Researcher: How can an antibody grip a small patch where greasy helical side chains lie among charged groups and the exposed backbone of a loop? That is the problem posed by this helix-turn-helix domain-containing protein from Burkholderiaceae.

The target sequence is: MLETHMSCVYGKRPNMSSVGARLREERRRLGLTQDQLALIAGVTRRAQTRYETDANSASSAYFSAIAEVGIDVLYVLTGRRAIPVQATLSEEELALLDNYRHSSREDQAAMRRMGLAMSKQTSEKKRNGTTGGA

The starting antibody Fv, numbered sequentially along each chain, is: VH: EVQLVQSGAEVKKPGSSVKVSCKASGGTSSSKFASWVRQAPGQGLEWMGVINTTNGLTNYAQKFQGRVTITADESTSTAYMELSSLRSEDTAVYYCARDFGRPSIPELAYWGQGTLVTVSS VL: NFMLTQPHSVSESPGKTVTISCTRSSGSITSYKVQWYQQRPGSAPTTVIYENSKRPSGVPDRFSGSIDSSSNSASLTISGLKTEDEADYYCQSHDVSTVSLVFGGGTKLTVL

This is the structural model for those sequences.
Amino acid sequence: MLETHMSCVYGKRPNMSSVGARLREERRRLGLTQDQLALIAGVTRRAQTRYETDANSASSAYFSAIAEVGIDVLYVLTGRRAIPVQATLSEEELALLDNYRHSSREDQAAMRRMGLAMSKQTSEKKRNGTTGGA
Amino acid sequence: EVQLVQSGAEVKKPGSSVKVSCKASGGTSSSKFASWVRQAPGQGLEWMGVINTTNGLTNYAQKFQGRVTITADESTSTAYMELSSLRSEDTAVYYCARDFGRPSIPELAYWGQGTLVTVSS
Amino acid sequence: NFMLTQPHSVSESPGKTVTISCTRSSGSITSYKVQWYQQRPGSAPTTVIYENSKRPSGVPDRFSGSIDSSSNSASLTISGLKTEDEADYYCQSHDVSTVSLVFGGGTKLTVL
Repeated sequence: MLETHMSCVYGKRPNMSSVGARLREERRRLGLTQDQLALIAGVTRRAQTRYETDANSASSAYFSAIAEVGIDVLYVLTGRRAIPVQATLSEEELALLDNYRHSSREDQAAMRRMGLAMSKQTSEKKRNGTTGGA
Repeated sequence: EVQLVQSGAEVKKPGSSVKVSCKASGGTSSSKFASWVRQAPGQGLEWMGVINTTNGLTNYAQKFQGRVTITADESTSTAYMELSSLRSEDTAVYYCARDFGRPSIPELAYWGQGTLVTVSS
Repeated sequence: NFMLTQPHSVSESPGKTVTISCTRSSGSITSYKVQWYQQRPGSAPTTVIYENSKRPSGVPDRFSGSIDSSSNSASLTISGLKTEDEADYYCQSHDVSTVSLVFGGGTKLTVL
């Protein structure tokens, strides 16, 4: 067992809080009052308070509504933050994606064809030592 | 297309109250919020408050807390703003506004034509 | 409590590009999305930008909005200026500490 906790000195503590506590955290991060979040979600202030204290469970309609103001519903429900797919890519992968996005529609199609052809060639060489397509 | 039609101009004496209406028509089925904004002559825009028309919950600017009442009647698609204890400083054009409906947040997407309220002795 | 500061006036020639700034005095400009409204003389405001950069249906794409977190500001950019663009422009954000919407002071755009 190795300790990697030095990078966590200033970070939030994940996952040990309740759904209600994480909901309150997200509301406060956005600087919303209970009355204001209740107004947005179409529930009473009492219902909002009871959701934040885990006295009642909120509906899917409630969570759909509050997501629209920037509440991280994945975090509220699971304790895990949403991670953009781009954050999981290497520098080289990000550069390739950026080049693709800044290319013409015609060149994007060429890039997709080239990528498919090369991936087939590498896969077939690795399997049999021969090229099946390209 | 959303259209908002407000009640006509009013002349009021100091100390009285005014109630302005705002009727929504056309394409508003998903819009949940009605907001009120005023503009004194030659001045900028000033937010007064908002109502969620589905449950009657309101949020008012602190400046107007205690003097403003915003209500809504879903059956007529009409929102109301009542301002009491009028002063000459309350002379302004009063606008209503509605959200886009998607996302369902209290944005000022569509605006009424405005209602001039003049407070003079 | 914060303020949104806009220049009092800007002017530019037809066909050119103008940028109207909206600087937030305290707290982050990114804490709530910024809207922009156009108000022609004698008329109600209309929304030209919502949620920082989105255009309502019917607003031409020469209107664009952006956020710059390093300067704590929002900007409305109007390219290909037309004389009909002459109006007052207001930015708007949210002051969560007072549970209210906050408007900038407005910018008079003159097209000359």

Modeller: All structures and binding outcomes here are computed predictions, not measurements. Each trial is compared with the parent sequence, the best design up to that point.

Researcher: Where does a variant stand with heavy-chain asparagine 55 to leucine and proline 103 to histidine, plus light-chain valine 99 to glutamine?

Modeller: Behind the parent sequence, in prediction. Light-chain Val99 originally rests against target Gln36, while heavy-chain Asn55 grazes target Gly42 and Val43. The variant cannot be placed reliably, so the cause stays unclear.

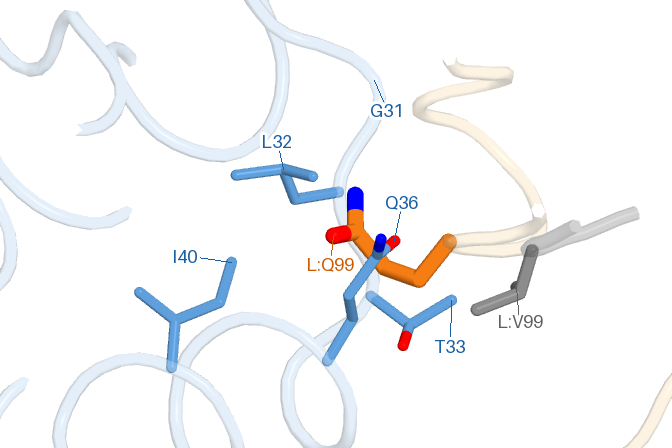
Light-chain valine 99 to glutamine is overlaid near target Gln36 and Ile40, with the old side chain gray, the new orange and target residues blue. In every panel, a dashed line is a polar contact in that particular model; the text counts only contacts that most of the models share.

Researcher: Is it an upgrade to change heavy-chain phenylalanine 33 to tyrosine and proline 106 to lysine, with light-chain tyrosine 32 to glutamine?

Modeller: Yes, a large predicted upgrade, and it becomes the parent sequence. Heavy-chain Phe33 only packs against target Leu39 and Ile40. Tyrosine adds a hydroxyl and, in a shifted pose, hydrogen-bonds to the target backbone at Leu39, Ile40 and Gly42. Target Glu68 gains a backbone hydrogen bond with light-chain Gln32 and a salt bridge with heavy-chain Lys106. The changes arrive together, so none takes sole credit.

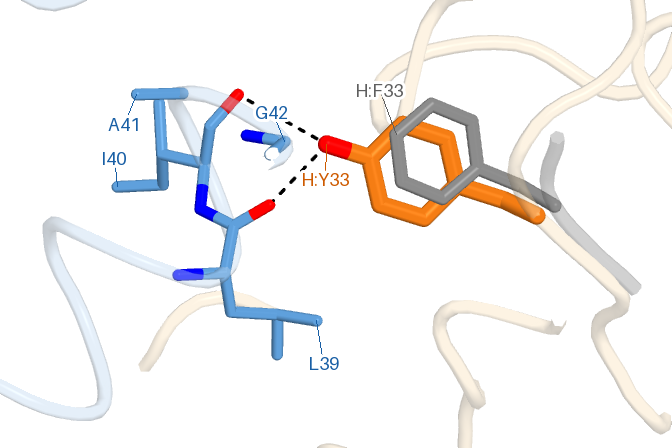
Heavy-chain phenylalanine 33 to tyrosine is overlaid beside target Leu39, Ile40 and Gly42.

Researcher: Do heavy-chain leucine 57 to lysine and asparagine 59 to tyrosine, with light-chain histidine 94 to valine, damage the interface?

Modeller: Yes, predicted binding suffers badly, and no dependable pose emerges. Heavy-chain Leu57 normally covers target Asp35, Ala38 and Leu39, whereas the other two positions only brush the target. A charge may suit that partly nonpolar patch poorly.

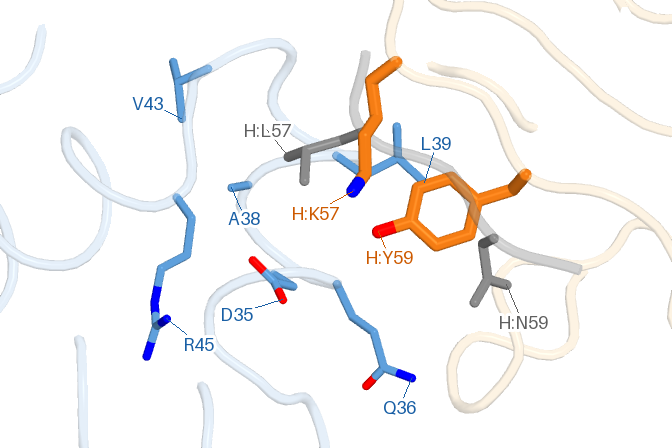
Heavy-chain leucine 57 to lysine and asparagine 59 to tyrosine appear with target Asp35, Gln36 and Leu39.

Researcher: Where does heavy-chain lysine 106 to asparagine stand alone?

Modeller: Ahead in predicted binding, so it is carried forward. The salt bridge to target Glu68 disappears and asparagine makes no lasting contact, so the contacts do not explain the gain.

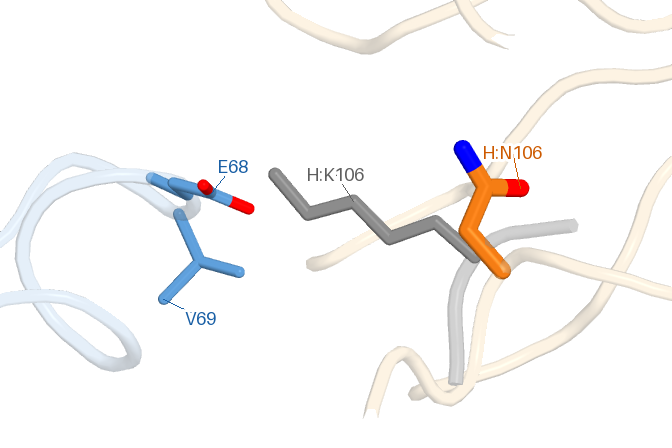
Heavy-chain lysine 106 to asparagine is shown with target Glu68 and Val69.

Researcher: Are heavy-chain leucine 57 to histidine and asparagine 59 to serine, with light-chain valine 99 to leucine, an upgrade?

Modeller: No, a steep predicted downgrade, without a trustworthy pose. Two packing residues change at once: heavy-chain Leu57, and light-chain Val99, which sits against target Gln36 and Ile40. Either fit may be disturbed.

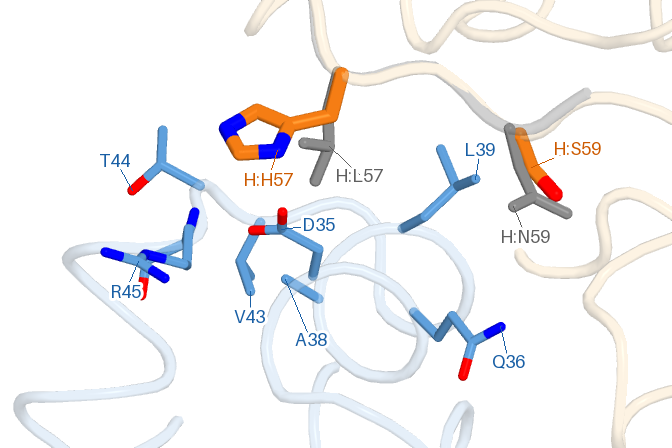
Heavy-chain leucine 57 to histidine and asparagine 59 to serine are overlaid near target Asp35, Ala38 and Leu39.

Researcher: Does the interface suffer from heavy-chain threonine 54 to valine, with light-chain glutamine 32 to methionine and proline 56 to arginine?

Modeller: Yes, modelled binding falls sharply. Light-chain Met32 lies against target Glu68 and Val69 but lacks glutamine's amide and its backbone hydrogen bond. The other changed residues have no steady target contact, which points tentatively to that loss, even though heavy-chain Ser104 gains a bond to target Glu68.

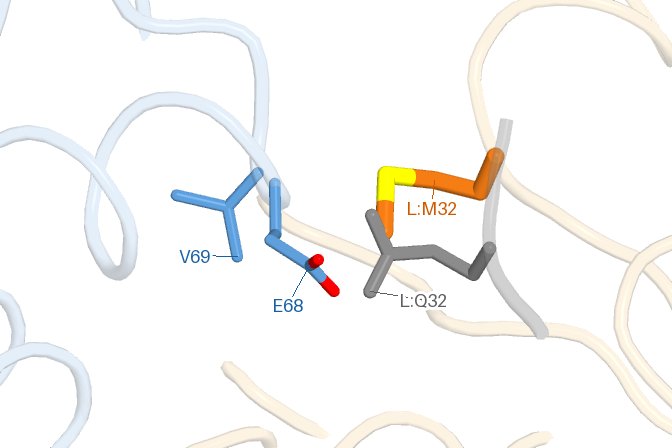
Light-chain glutamine 32 to methionine appears beside target Glu68 and Val69.

Researcher: How does heavy-chain leucine 57 to asparagine rank, combined with light-chain glutamine 32 to methionine and valine 99 to asparagine?

Modeller: Far behind the parent sequence in prediction. Its placement is uncertain, but making two packing side chains polar while removing a hydrogen-bonding amide plausibly loosens several holds.

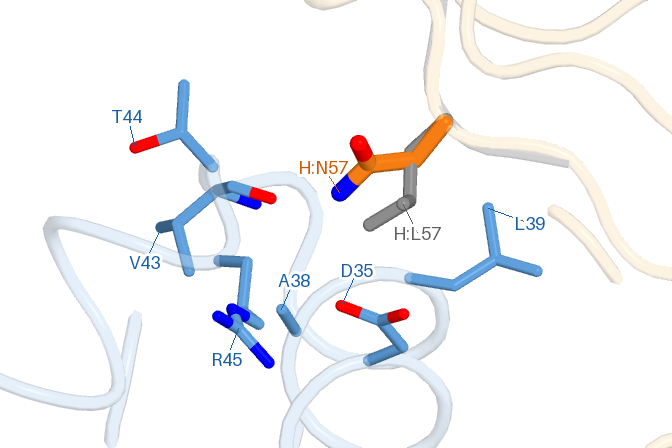
Heavy-chain leucine 57 to asparagine is overlaid near target Asp35, Ala38 and Leu39.

Researcher: Do heavy-chain lysine 32 to isoleucine and phenylalanine 100 to leucine, with light-chain histidine 94 to phenylalanine, make an upgrade?

Modeller: Yes, a predicted upgrade, and the new parent sequence. Light-chain His94 only skims target Ile40 and Val69, whereas the greasier phenylalanine settles against Ile40. Heavy-chain Ile32 touches target Gly42 as lysine does, and heavy-chain position 100 remains without a steady contact. The new packing may be responsible, but it is not isolated.

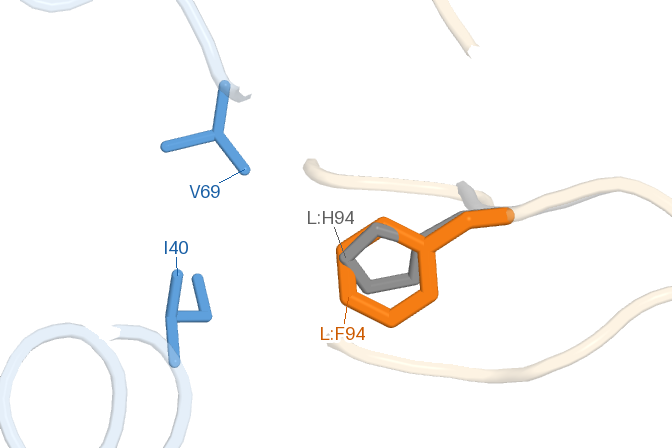
Light-chain histidine 94 to phenylalanine is shown with target Ile40 and Val69.

Researcher: Does heavy-chain leucine 57 to histidine alone do damage?

Modeller: Yes, binding is expected to suffer. Histidine still meets target Ala38 and Leu39 but loses Asp35. Its flat, polar ring probably fits this helix face less well than leucine.

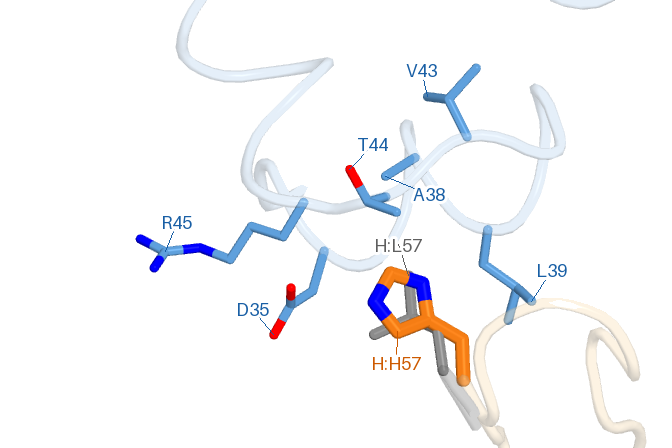
Heavy-chain leucine 57 to histidine appears with target Asp35, Ala38 and Leu39.

Researcher: Where do heavy-chain asparagine 52 to glycine, asparagine 55 to glycine and leucine 57 to phenylalanine leave the design?

Modeller: Behind, by prediction. Heavy-chain Phe57 keeps leucine's contacts and also reaches target Thr44 and Arg45. However, heavy-chain Gly55 gives up asparagine's hydrogen bond to the target Val43 backbone, and light-chain Phe94 trades target Ile40 for Val69. Broader packing apparently fails to compensate, and the glycines may loosen the loop.

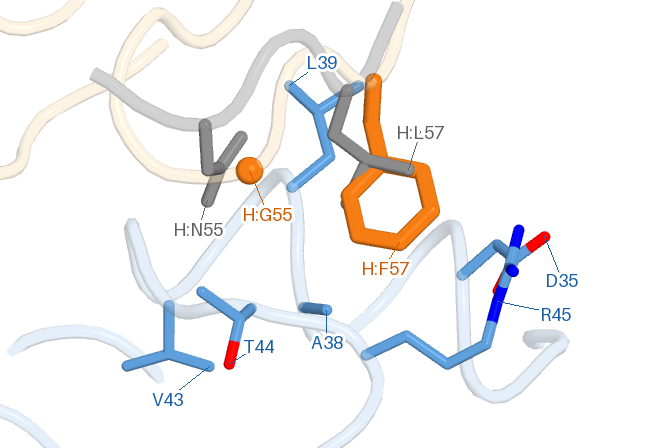
Heavy-chain leucine 57 to phenylalanine and asparagine 55 to glycine appear near target Leu39, Val43 and Thr44.

Researcher: Is there an upgrade in heavy-chain isoleucine 32 to lysine and asparagine 106 to lysine, with light-chain proline 56 to methionine?

Modeller: No, a predicted sideways move, so the parent sequence stays. Heavy-chain Lys32 bonds to the target Gly42 backbone, and heavy-chain Lys106 engages target Glu68 through a salt bridge and a backbone bond. Light-chain Phe94 loses target Ile40, perhaps offsetting them.

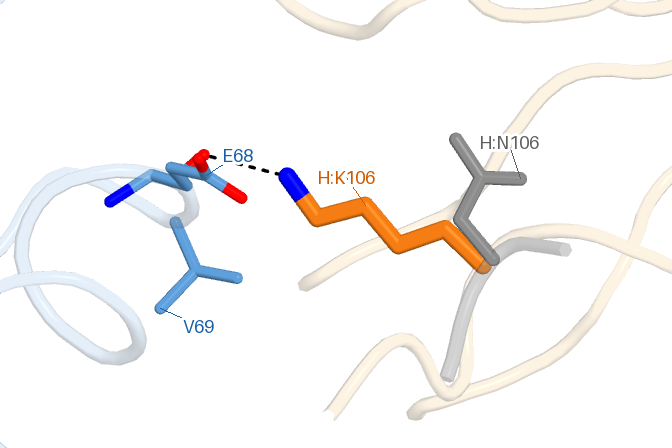
Heavy-chain asparagine 106 to lysine is shown beside target Glu68 and Val69.

Researcher: Does heavy-chain threonine 58 to valine, with light-chain serine 31 to arginine and phenylalanine 94 to isoleucine, harm the interface?

Modeller: Yes, computed binding weakens. Light-chain Ile94 seems too short to reach target Ile40 as the ring does. The other two changed positions stay marginal, but light-chain Gln32 loses its backbone bond and heavy-chain Leu57 loses target Asp35.

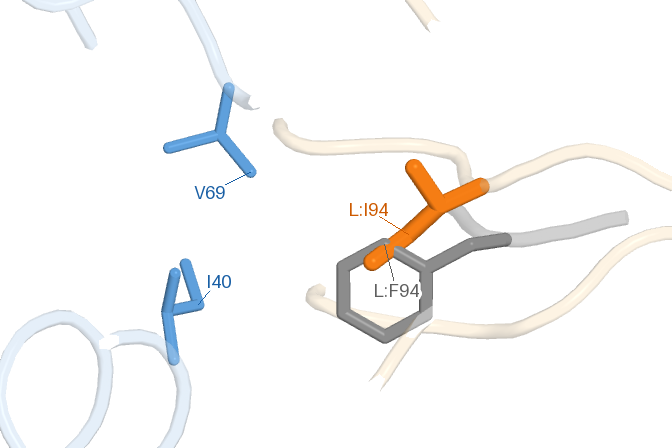
Light-chain phenylalanine 94 to isoleucine appears with target Ile40 and Val69.

Researcher: How do heavy-chain tyrosine 33 to isoleucine, asparagine 52 to isoleucine and leucine 57 to tryptophan compare?

Modeller: Far behind in prediction, with no settled pose. Isoleucine cannot reproduce tyrosine's hydrogen bonds to the target backbone, and tryptophan may crowd the helix, though these effects cannot be separated.

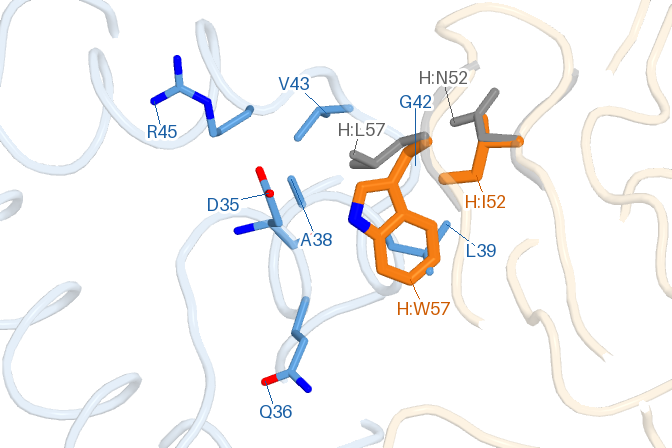
Heavy-chain leucine 57 to tryptophan and asparagine 52 to isoleucine are overlaid near target Ala38, Leu39 and Gly42.

Researcher: Is heavy-chain isoleucine 105 to tyrosine, with light-chain phenylalanine 94 to tryptophan and valine 99 to tyrosine, an upgrade?

Modeller: No, a large predicted downgrade. The original residues nestle against target Leu39, Ile40 and Gln36. Every replacement is bulkier, which suggests crowding, but there is no reliable pose to confirm it.

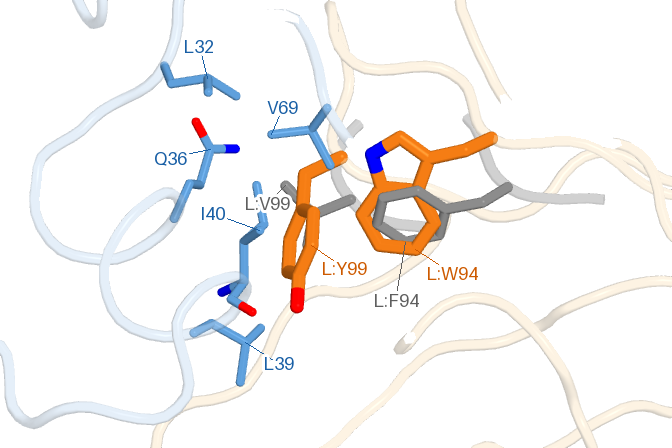
Light-chain valine 99 to tyrosine and phenylalanine 94 to tryptophan appear with target Gln36, Ile40 and Val69.

Researcher: Do heavy-chain isoleucine 32 to leucine and tyrosine 33 to arginine, with light-chain serine 97 to aspartate, cause damage?

Modeller: Yes, predicted binding suffers greatly. Of tyrosine's backbone bonds, heavy-chain Arg33 keeps only that to target Ile40, and it loses the packing against target Leu39. Light-chain Glu51 also comes near target Glu68, so repulsion may add to the cost.

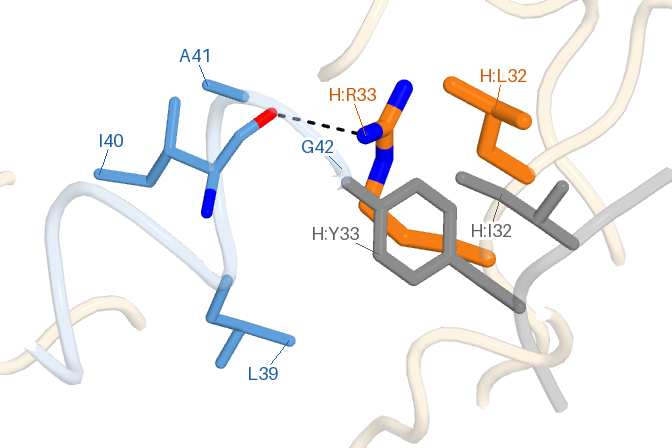
Heavy-chain tyrosine 33 to arginine and isoleucine 32 to leucine appear beside target Leu39, Ile40 and Gly42.

Researcher: Which design ranks highest overall?

Modeller: The eighth trial's, predicted far ahead of the start with a confident interface. It carries heavy-chain Ile32, Tyr33, Leu100 and Asn106, with light-chain Gln32 and Phe94.

Its sequence is: VH: EVQLVQSGAEVKKPGSSVKVSCKASGGTSSSIYASWVRQAPGQGLEWMGVINTTNGLTNYAQKFQGRVTITADESTSTAYMELSSLRSEDTAVYYCARDLGRPSINELAYWGQGTLVTVSS VL: NFMLTQPHSVSESPGKTVTISCTRSSGSITSQKVQWYQQRPGSAPTTVIYENSKRPSGVPDRFSGSIDSSSNSASLTISGLKTEDEADYYCQSFDVSTVSLVFGGGTKLTVL

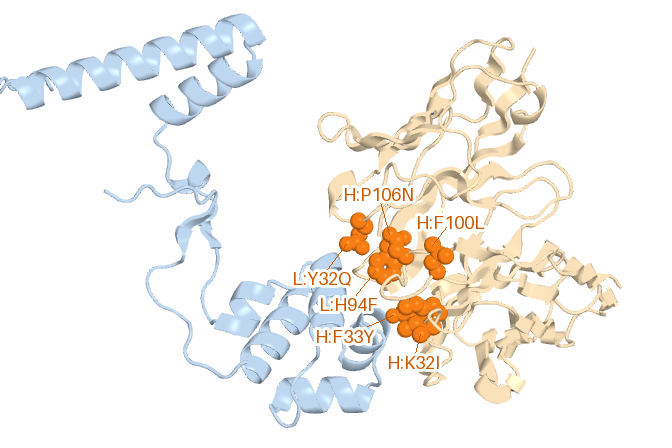
The whole complex shows the target pale blue and the binder pale orange, with side chains that differ from the start as orange spheres.

Researcher: What does this target want from a binder?

Modeller: The predictions favor neutral side chains that hydrogen-bond to its backbone: heavy-chain Tyr33 at target Leu39, Ile40 and Gly42, heavy-chain Asn55 at target Val43, and light-chain Gln32 at target Glu68. Around these they favor well-fitted nonpolar groups: heavy-chain Leu57 and Ile105 on target Leu39, light-chain Phe94 and Val99 on target Ile40, and light-chain Val96 on target Leu32 and Val69. They disfavor variants that drop those hydrogen bonds or put polar or oversized residues at the packing positions, though most such changes come in groups. A salt bridge from heavy-chain position 106 to target Glu68 brings no predicted advantage.